Tuning a minibinder against a Flavihumibacter DUF3347 domain-containing protein

Target sequence: MKIYLIIATLLFSAVTHAQEKDPVMQVIDQYMKVKDALVKSDATAAAKEAGLLLKILQSPKMDNLAMDIKTIAATKDLEKQRAAFASLSADMYMQVRASKIHTTLYYLHCQKYNNGRGASWLSKESVIRNPYYGNAMPPCGSIVETLRPK

Starting binder: VDFEDNPRDFARAVREARRALRSGSADPEMAERFLARMGSPGAQRYYRPLDPRGKAEIRRLLERFVRLR

Folding the sequences together gives this model.
């Protein structure tokens, strides 16, 4: 009985320690998987990764992200996914600027998308991989902000 | 940068940004102030409850101002 209590205490402590992971960084990492699926023009993967992103949203402070994520997850229409991703990306950018981040992020912008209205996205890489046009040549985009860890 | 953390200051910042873009008076310094205001921790409190049209307007302002900076 005492041995089981000690083992249970150690397991509880390990689980508690693992749950201290930064939830904003978890959301950012999963967002990048949605972005990468759209770069590949893979609507099925984009929907799958958006569904996973929705499941990890646990903070009331990030509730505003949920509508666009649900839209991406609910369709295989790539244009609908990309339109929702543009809105999601702007909201993610505001959230990231308001948060402590632990890695450098880039905010990129392509003016040509959406009949010249433009759209933006976040990336961990400075290279231009556009989620709105995929691997079209020449690539559309430029870095408009570098967000460094605070 | 010090901002007042209240809904009137938030709304004023949005109105001033909108007016500046429409009149062509927006400049890089104004753009930096707007982005800093919208990226402040307090701004999320006033952004999150906006209806979809209000959010879409702020997103359009963001997109315009990130290019001006």
């Amino acid at each position: 009985m005492k041995i089981y209590l000690i083992i249970a205490t150690l397991l509880f402590s390990a689980v508690t320690h693992a749950q201290e992971k930064d939830p904003v960084m978890q959301v950012i990492d999963q967002y990048m998987k949605v972005k990468d699926a759209l770069v590949k023009s893979d609507a099925t993967a984009a929907a799958k990764e958006a569904g996973l992103l929705l499941k990890i949203l646990q903070s009331p402070k990030m509730d505003n992200l949920a509508m666009d994520i649900k839209t991406i997850a609910a369709t295989k229409d790539l244009e609908k996914q990309r339109a929702a991703f543009a809105s999601l990306s702007a909201d993610m950018y505001m959230q990231v600027r308001a948060s402590k981040i632990h890695t450098t992020l880039y905010y990129l912008h392509c003016q040509k998308y959406n009949n010249g209205r433009g759209a933006s996205w976040l990336s961990k890489e400075s290279v231009i991989r556009n989620p709105y046009y995929g691997n079209a040549m020449p690539p559309c985009g430029s870095i408009v902000e570098t967000l460094r860890p605070k | 940068v010090d901002f007042e953390d209240n809904p009137r200051d938030f709304a004023r910042a949005v109105r001033e940004a909108r007016r500046a873009l429409r009149s062509g008076s927006a400049d890089p310094e104004m753009a930096e102030r707007f982005l800093a205001r919208m990226g402040s921790p307090g701004a999320q409190r006033y952004y999150r409850p906006l209806d979809p049209r209000g959010k879409a307007e702020i997103r359009r302002l963001l997109e315009r101002f990130v290019r001006l900076r």

All structures and effects on binding here are a prediction model's best guesses, not measurements.

Candidate 1. Problem: Assume p.Glu63Asn is introduced in binder helix 4. Is binding predicted to drop? Solution: No, it is predicted to rise. Glu63 hydrogen-bonds to the target's Tyr107, His109 and Ser120, whereas the shorter, neutral Asn only rests against His109. These contacts don't explain the gain. This becomes the baseline.

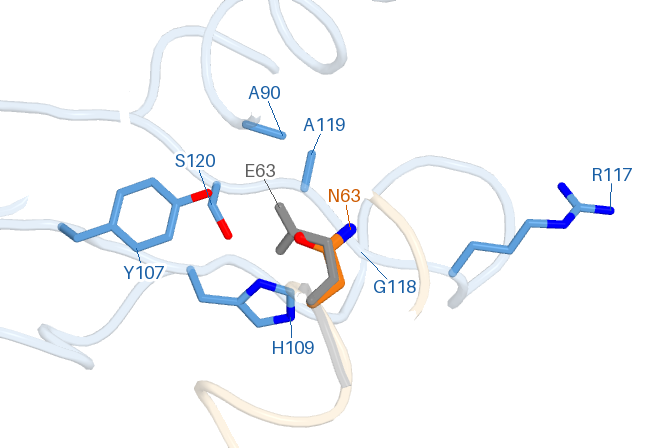
Binder p.Glu63Asn near target Tyr107, His109 and Ser120, with the old side chain gray, the new one orange and target residues blue. Each close-up shows one of several predicted models, with close polar atoms joined by dashes; the description keeps to bonds found in a majority of the models.

Candidate 2. Problem: Is p.Ile58Met/p.Arg67Lys, both in helix 4, expected to increase affinity? Solution: No, a large decrease is expected, with no reliable pose. In the baseline, Ile58 lies against target Met94, while Arg67 leans on target His109 and Gln111 and hydrogen-bonds to the latter. Either substitution could be responsible.

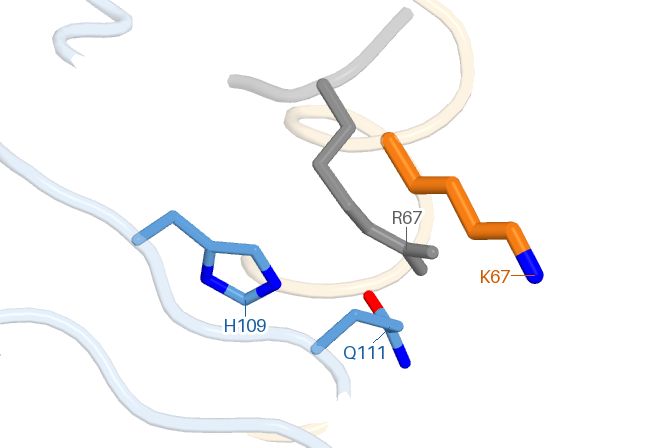
Binder p.Arg67Lys beside target His109 and Gln111.

Candidate 3. Problem: What does p.Tyr47Ile, in helix 3, do to target engagement? Solution: Engagement is predicted to be much weaker, and the binder cannot be placed confidently. Tyr47 hydrogen-bonds to target Asp91 and packs against both it and Met94. Ile stays hydrophobic but has neither the ring nor the hydroxyl.

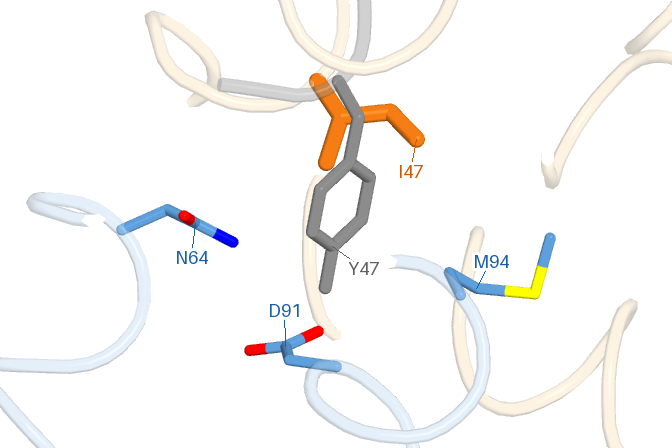
Binder p.Tyr47Ile near target Asn64, Asp91 and Met94.

Candidate 4. Problem: Suppose p.Tyr47Leu is made instead. Is binding predicted to fall? Solution: Yes, a steep fall is predicted, again without a dependable pose. Leu suits a helix better than Ile, so the shared problem is probably the loss of Tyr's reach and its bond to target Asp91.

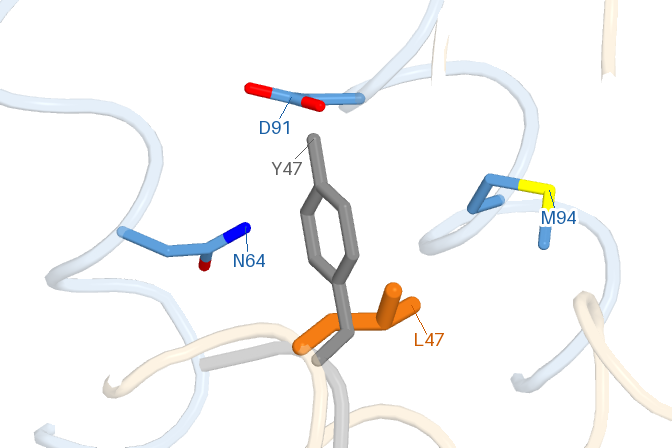
Binder p.Tyr47Leu near target Asn64, Asp91 and Met94.

Candidate 5. Problem: Should p.Met38Ala/p.Arg59Phe, in helices 2 and 4, raise affinity? Solution: No, a decrease is expected. Position 38 only grazes the target either way. Arg59 packs against target Ser87 and Ala90 and forms a salt bridge with Asp91, while Phe sits against Ser120 instead. Binder Lys55 takes over the bridge, but other contacts go, including the backbone hydrogen bond from binder Gly39 to target Ala98. The two substitutions' effects cannot be separated.

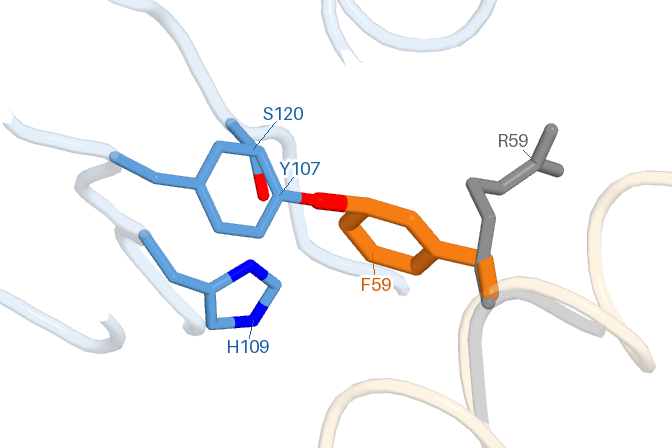
Binder p.Arg59Phe near target Tyr107, His109 and Ser120, with the old binder overlaid on the new pose.

Candidate 6. Problem: Predict the consequence of p.Gln44His, in helix 3. Solution: Probably much weaker engagement. Gln44 only brushes target Asn64, Met94 and Gln95. His presses against Met94, Gln95 and Ala98, and binder Gly39 loses its bond to Ala98. The rigid ring may hold the two backbones apart.

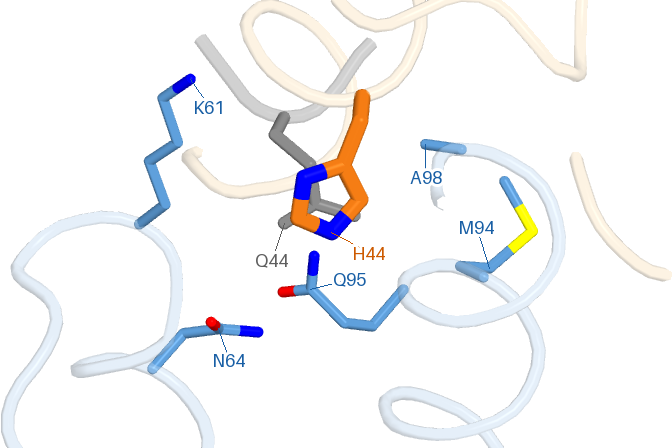
Binder p.Gln44His near target Met94, Gln95 and Ala98.

Candidate 7. Problem: Assume p.Ser40Ile/p.Arg48Tyr is introduced, in a loop and helix 3. Is binding predicted to drop? Solution: Yes, it is predicted to drop sharply, leaving no trustworthy pose. Ser40 skims target Ala98, and Arg48 lies along target Lys61 and Asn64. A branched residue could strain the loop, or a ring could fit poorly in place of flexible Arg.

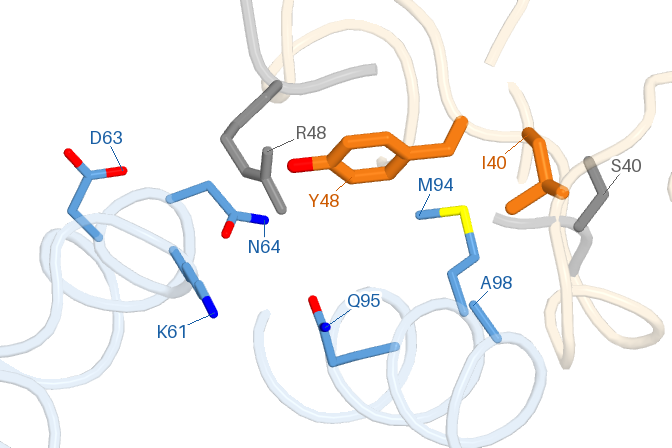
Binder p.Ser40Ile/p.Arg48Tyr overlaid on the earlier pose, near target Lys61, Asn64 and Ala98.

Candidate 8. Problem: Is p.Leu35Phe/p.Arg69Glu, in helix 2 and at the C-terminus, expected to increase affinity? Solution: No, a large decrease is expected, and the pose is uncertain. Leu35 lightly touches target Tyr93 and Arg97. Arg69 sits near the like-charged Arg97, but hydrogen-bonds to the backbone of target Val144 and forms a salt bridge with Glu145. Glu would turn that bridge into repulsion, though the bulkier Phe may also contribute.

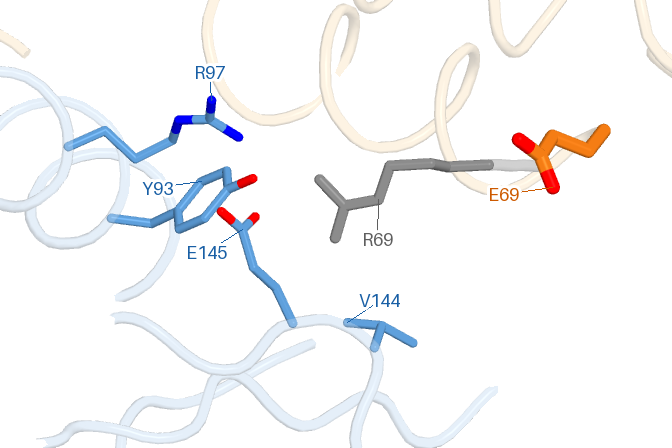
Binder p.Arg69Glu overlaid on the earlier pose, near target Arg97, Val144 and Glu145.

Candidate 9. Problem: How does p.Leu62Asp, in helix 4, affect engagement? Solution: It is predicted to weaken greatly, with no convincing pose. Leu62 makes a hydrophobic contact with target Met94. Asp would put a charge against that nonpolar side chain, where shedding water is probably costly.

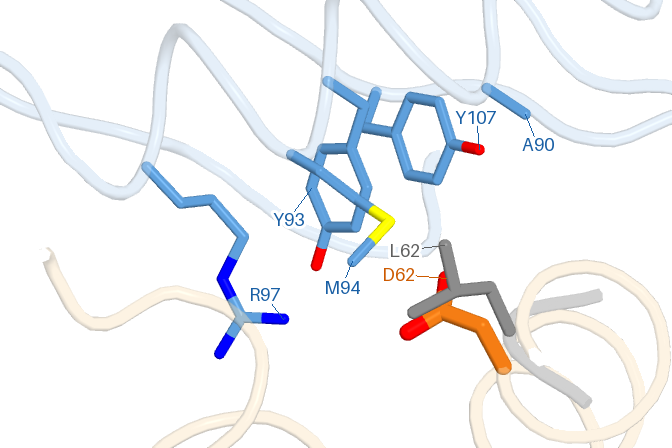
Binder p.Leu62Asp near target Tyr93, Met94 and Arg97.

Candidate 10. Problem: Suppose the substitution is p.Leu62Arg. Is binding predicted to fall? Solution: Yes, a large fall is predicted, and again no pose is reliable. Both charges fare badly, which suggests that the patch at target Met94 needs a nonpolar partner.

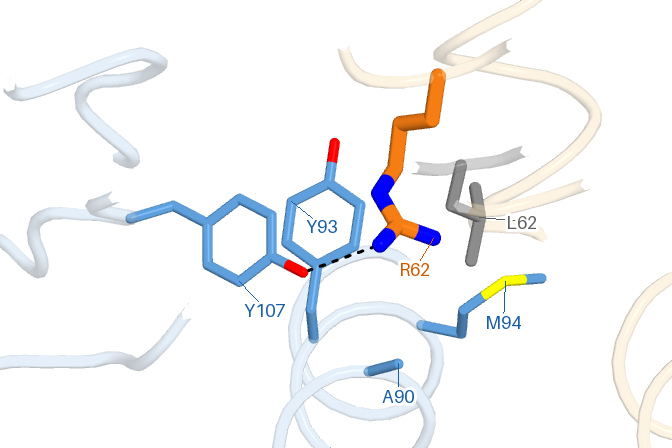
Binder p.Leu62Arg near target Ala90, Tyr93 and Met94.

Candidate 11. Problem: Should p.Pro41Glu, in helix 3, raise affinity? Solution: Yes, a large increase is expected. Pro41 hardly reaches target Ala98, whereas Glu forms a salt bridge with target Lys61. That new charge pair plausibly accounts for the gain, which comes even though binder Arg69 loses its bond to target Val144. This is the new baseline.

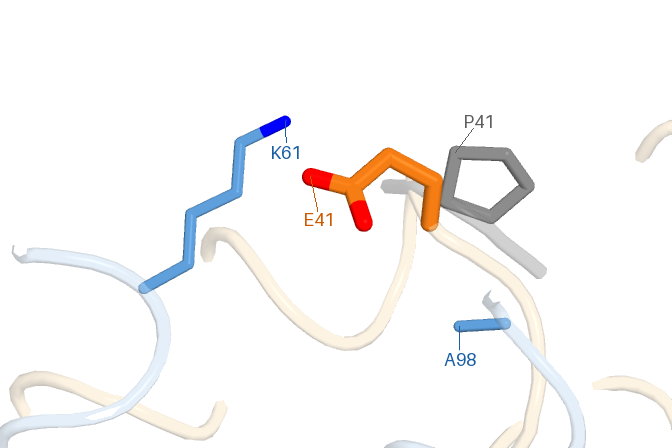
Binder p.Pro41Glu near target Lys61 and Ala98.

Candidate 12. Problem: Predict the consequence of p.Asn63Glu, which restores the starting residue. Solution: Probably weaker engagement. In this baseline, Asn63 hydrogen-bonds to the backbone of target Arg117 and Gly118. Glu bonds to Tyr107 and Ser120 instead, apparently a poorer arrangement in this background.

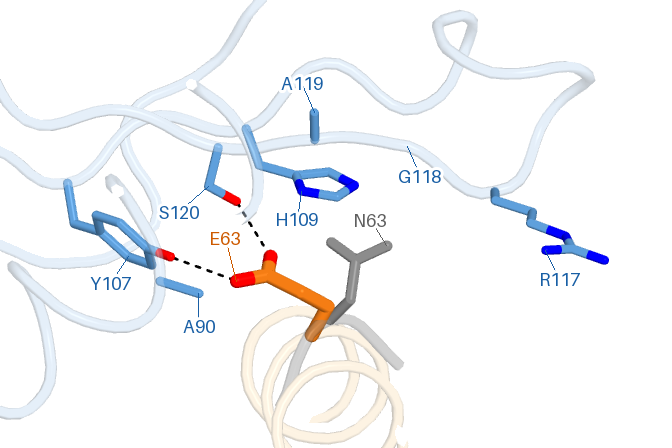
Binder p.Asn63Glu near target Tyr107, Arg117, Gly118 and Ser120.

Candidate 13. Problem: Assume p.Arg59Ala is introduced. Is binding predicted to drop? Solution: Yes, a severe drop is predicted. Ala just grazes target Ala90, giving up Arg's packing and its salt bridge with Asp91. Binder Gln44 and Asn63 gain hydrogen bonds, but Gly39 loses its bond to target Ala98. A long, positive side chain seems to help seat the binder.

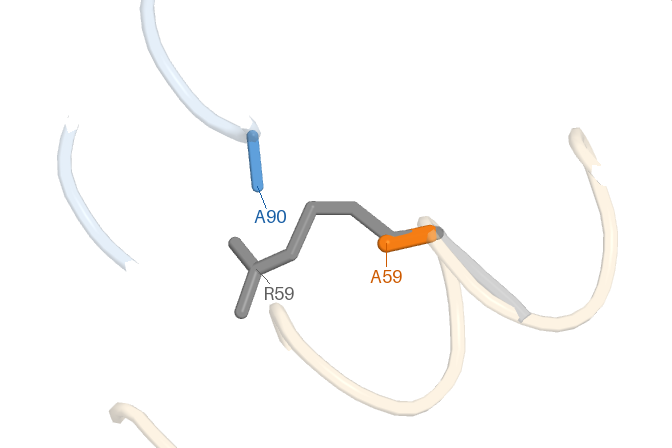
Binder p.Arg59Ala near target Ala90, with the old binder overlaid on the new pose.

Candidate 14. Problem: Is p.Arg69Lys expected to increase affinity? Solution: No, little change is expected. Lys packs less against target Glu145 but keeps the salt bridge, and it too sits near target Arg97. The charge seems to matter more than the group carrying it. The baseline keeps Arg.

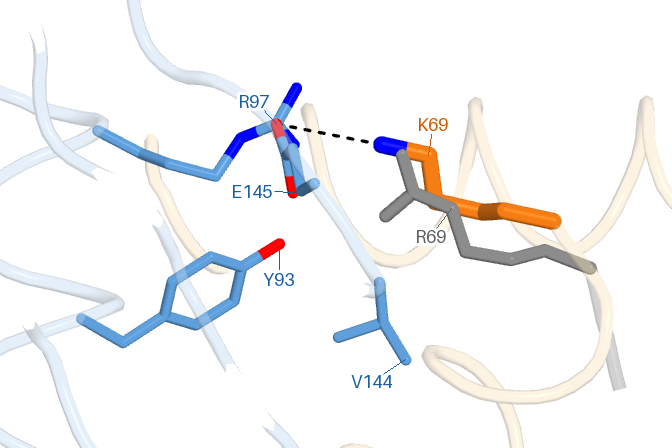
Binder p.Arg69Lys near target Arg97, Val144 and Glu145.

Candidate 15. Problem: What does p.Val66Met, in helix 4, do to engagement? Solution: It is predicted to become much weaker. Val66 nestles against target Tyr107 and Val144, and Met also reaches Tyr93. Binder Gln44 and Arg69 gain bonds to the target backbone, but Arg59 loses target Ser87 and Asp91, and Gly39 loses target Ala98. The longer side chain may lever the binder out of position.

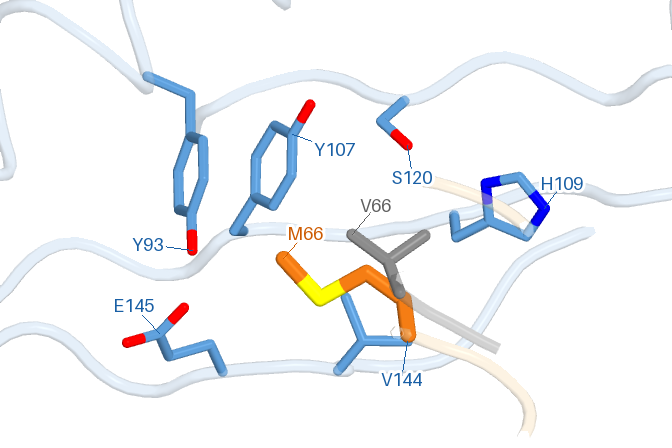
Binder p.Val66Met near target Tyr93, Tyr107 and Val144.

Candidate 16. Problem: Suppose p.Ala43Gly/p.Asn63Glu is introduced, in helices 3 and 4. Is binding predicted to fall? Solution: No, it is predicted to rise. Glu63 again trades the backbone of target Arg117 and Gly118 for bonds to Tyr107 and Ser120, and now also packs against Tyr107. Candidate 12 differs only at position 43, so Gly43 appears to tip the balance. Neither Ala nor Gly there keeps a steady target contact, so any effect is presumably indirect. Both substitutions enter the baseline.

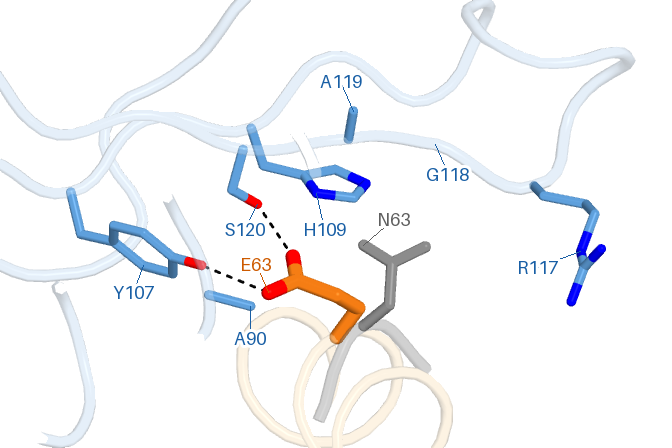
Binder p.Asn63Glu near target Tyr107, His109 and Ser120.

Candidate 17. Problem: Should p.Asp2Ser, in the N-terminal loop, raise affinity? Solution: No, essentially no change is expected. Neither residue makes lasting contact with the target, so the lost charge probably matters little. The baseline stays.

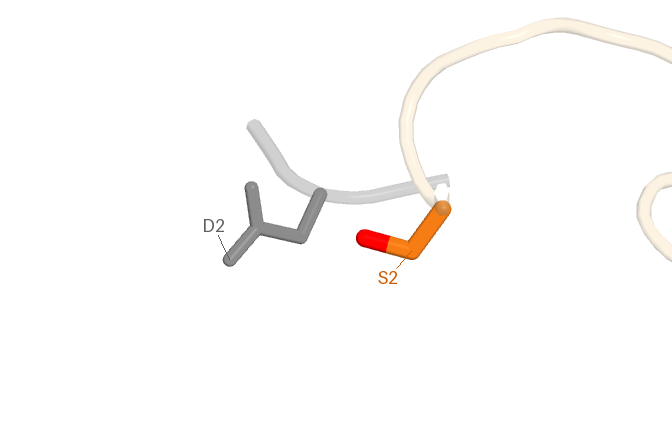
Binder p.Asp2Ser, with the old binder overlaid on the new pose and no target residue close enough to draw.

Candidate 18. Problem: Predict the consequence of p.Arg69Trp. Solution: Probably much weaker engagement, with no credible pose. In this baseline, Arg69 bonds to the backbone of target Val144 and pairs with Glu145. Bulky, neutral Trp cannot form the salt bridge that Lys preserves, a likely reason for their different outcomes.

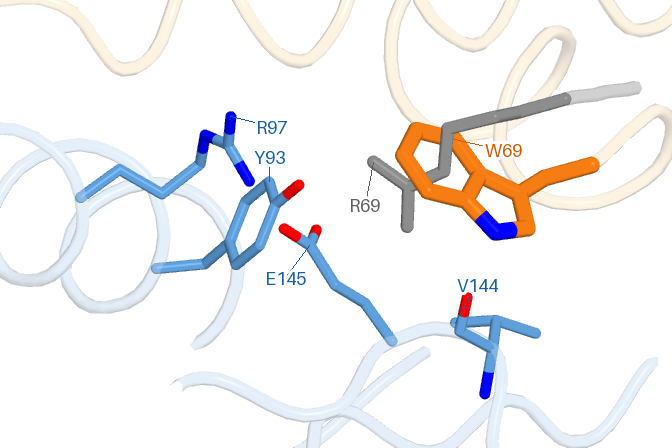
Binder p.Arg69Trp near target Arg97, Val144 and Glu145.

Candidate 19. Problem: Assume p.Arg59Lys is introduced. Is binding predicted to drop? Solution: No, it is predicted to stay about level. Lys keeps the salt bridge to target Asp91 and the packing on Ala90, hydrogen-bonds to Ser87 and adds a bridge to Asp68. The extra bonds bring no clear gain, suggesting that either long, positive residue serves. Arg stays.

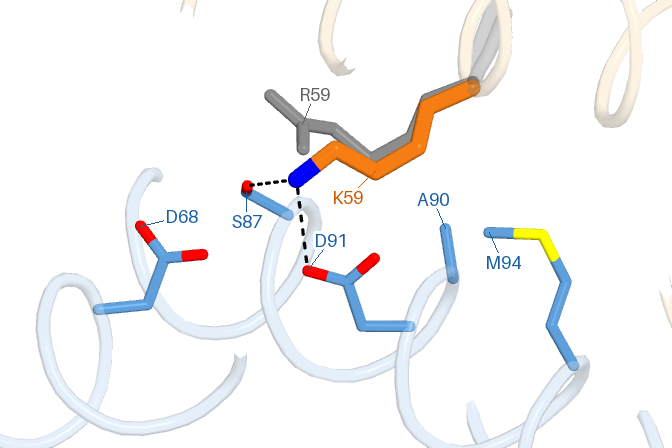
Binder p.Arg59Lys near target Asp68, Ser87, Ala90 and Asp91.

The best design is candidate 16, which differs from the start by p.Pro41Glu/p.Ala43Gly. Its modelled interface is confident, and its predicted binding is far better than the starting binder's.

Final binder: VDFEDNPRDFARAVREARRALRSGSADPEMAERFLARMGSEGGQRYYRPLDPRGKAEIRRLLERFVRLR

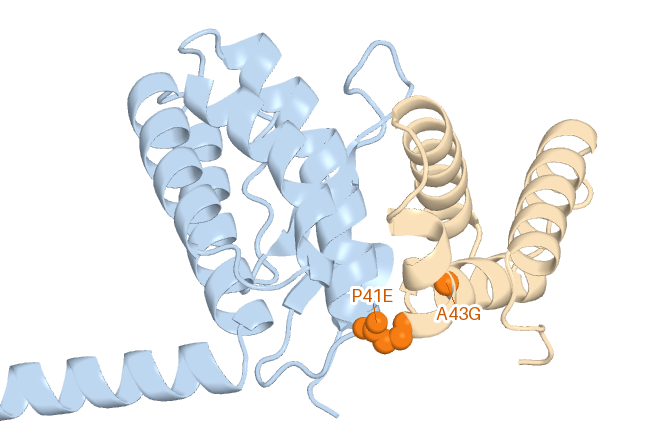
The final complex, with the target pale blue, the binder pale orange and side chains that differ from the start as orange spheres.

The predictions favor a binder that covers target Met94 with nonpolar surface and matches the surrounding charges. At the core, that means Leu62, Tyr47 with its hydrogen bond to target Asp91, and a compact Val66 against target Tyr107 and Val144. Around it, they favor Glu41 facing target Lys61, and Arg or Lys at binder positions 59 and 69, facing target Asp91 and Glu145. Position 63 depends on context: Asn is preferred alongside Ala43, but the best design pairs Glu63 with Gly43.

They disfavor charge at binder position 62, Ile or Leu at 47, and loss of the positive charge at 59 or 69. Extra packing is no guarantee either. His44 and Met66 both add contacts yet lower predicted binding, and both cost the backbone bond between binder Gly39 and target Ala98, which looks worth preserving.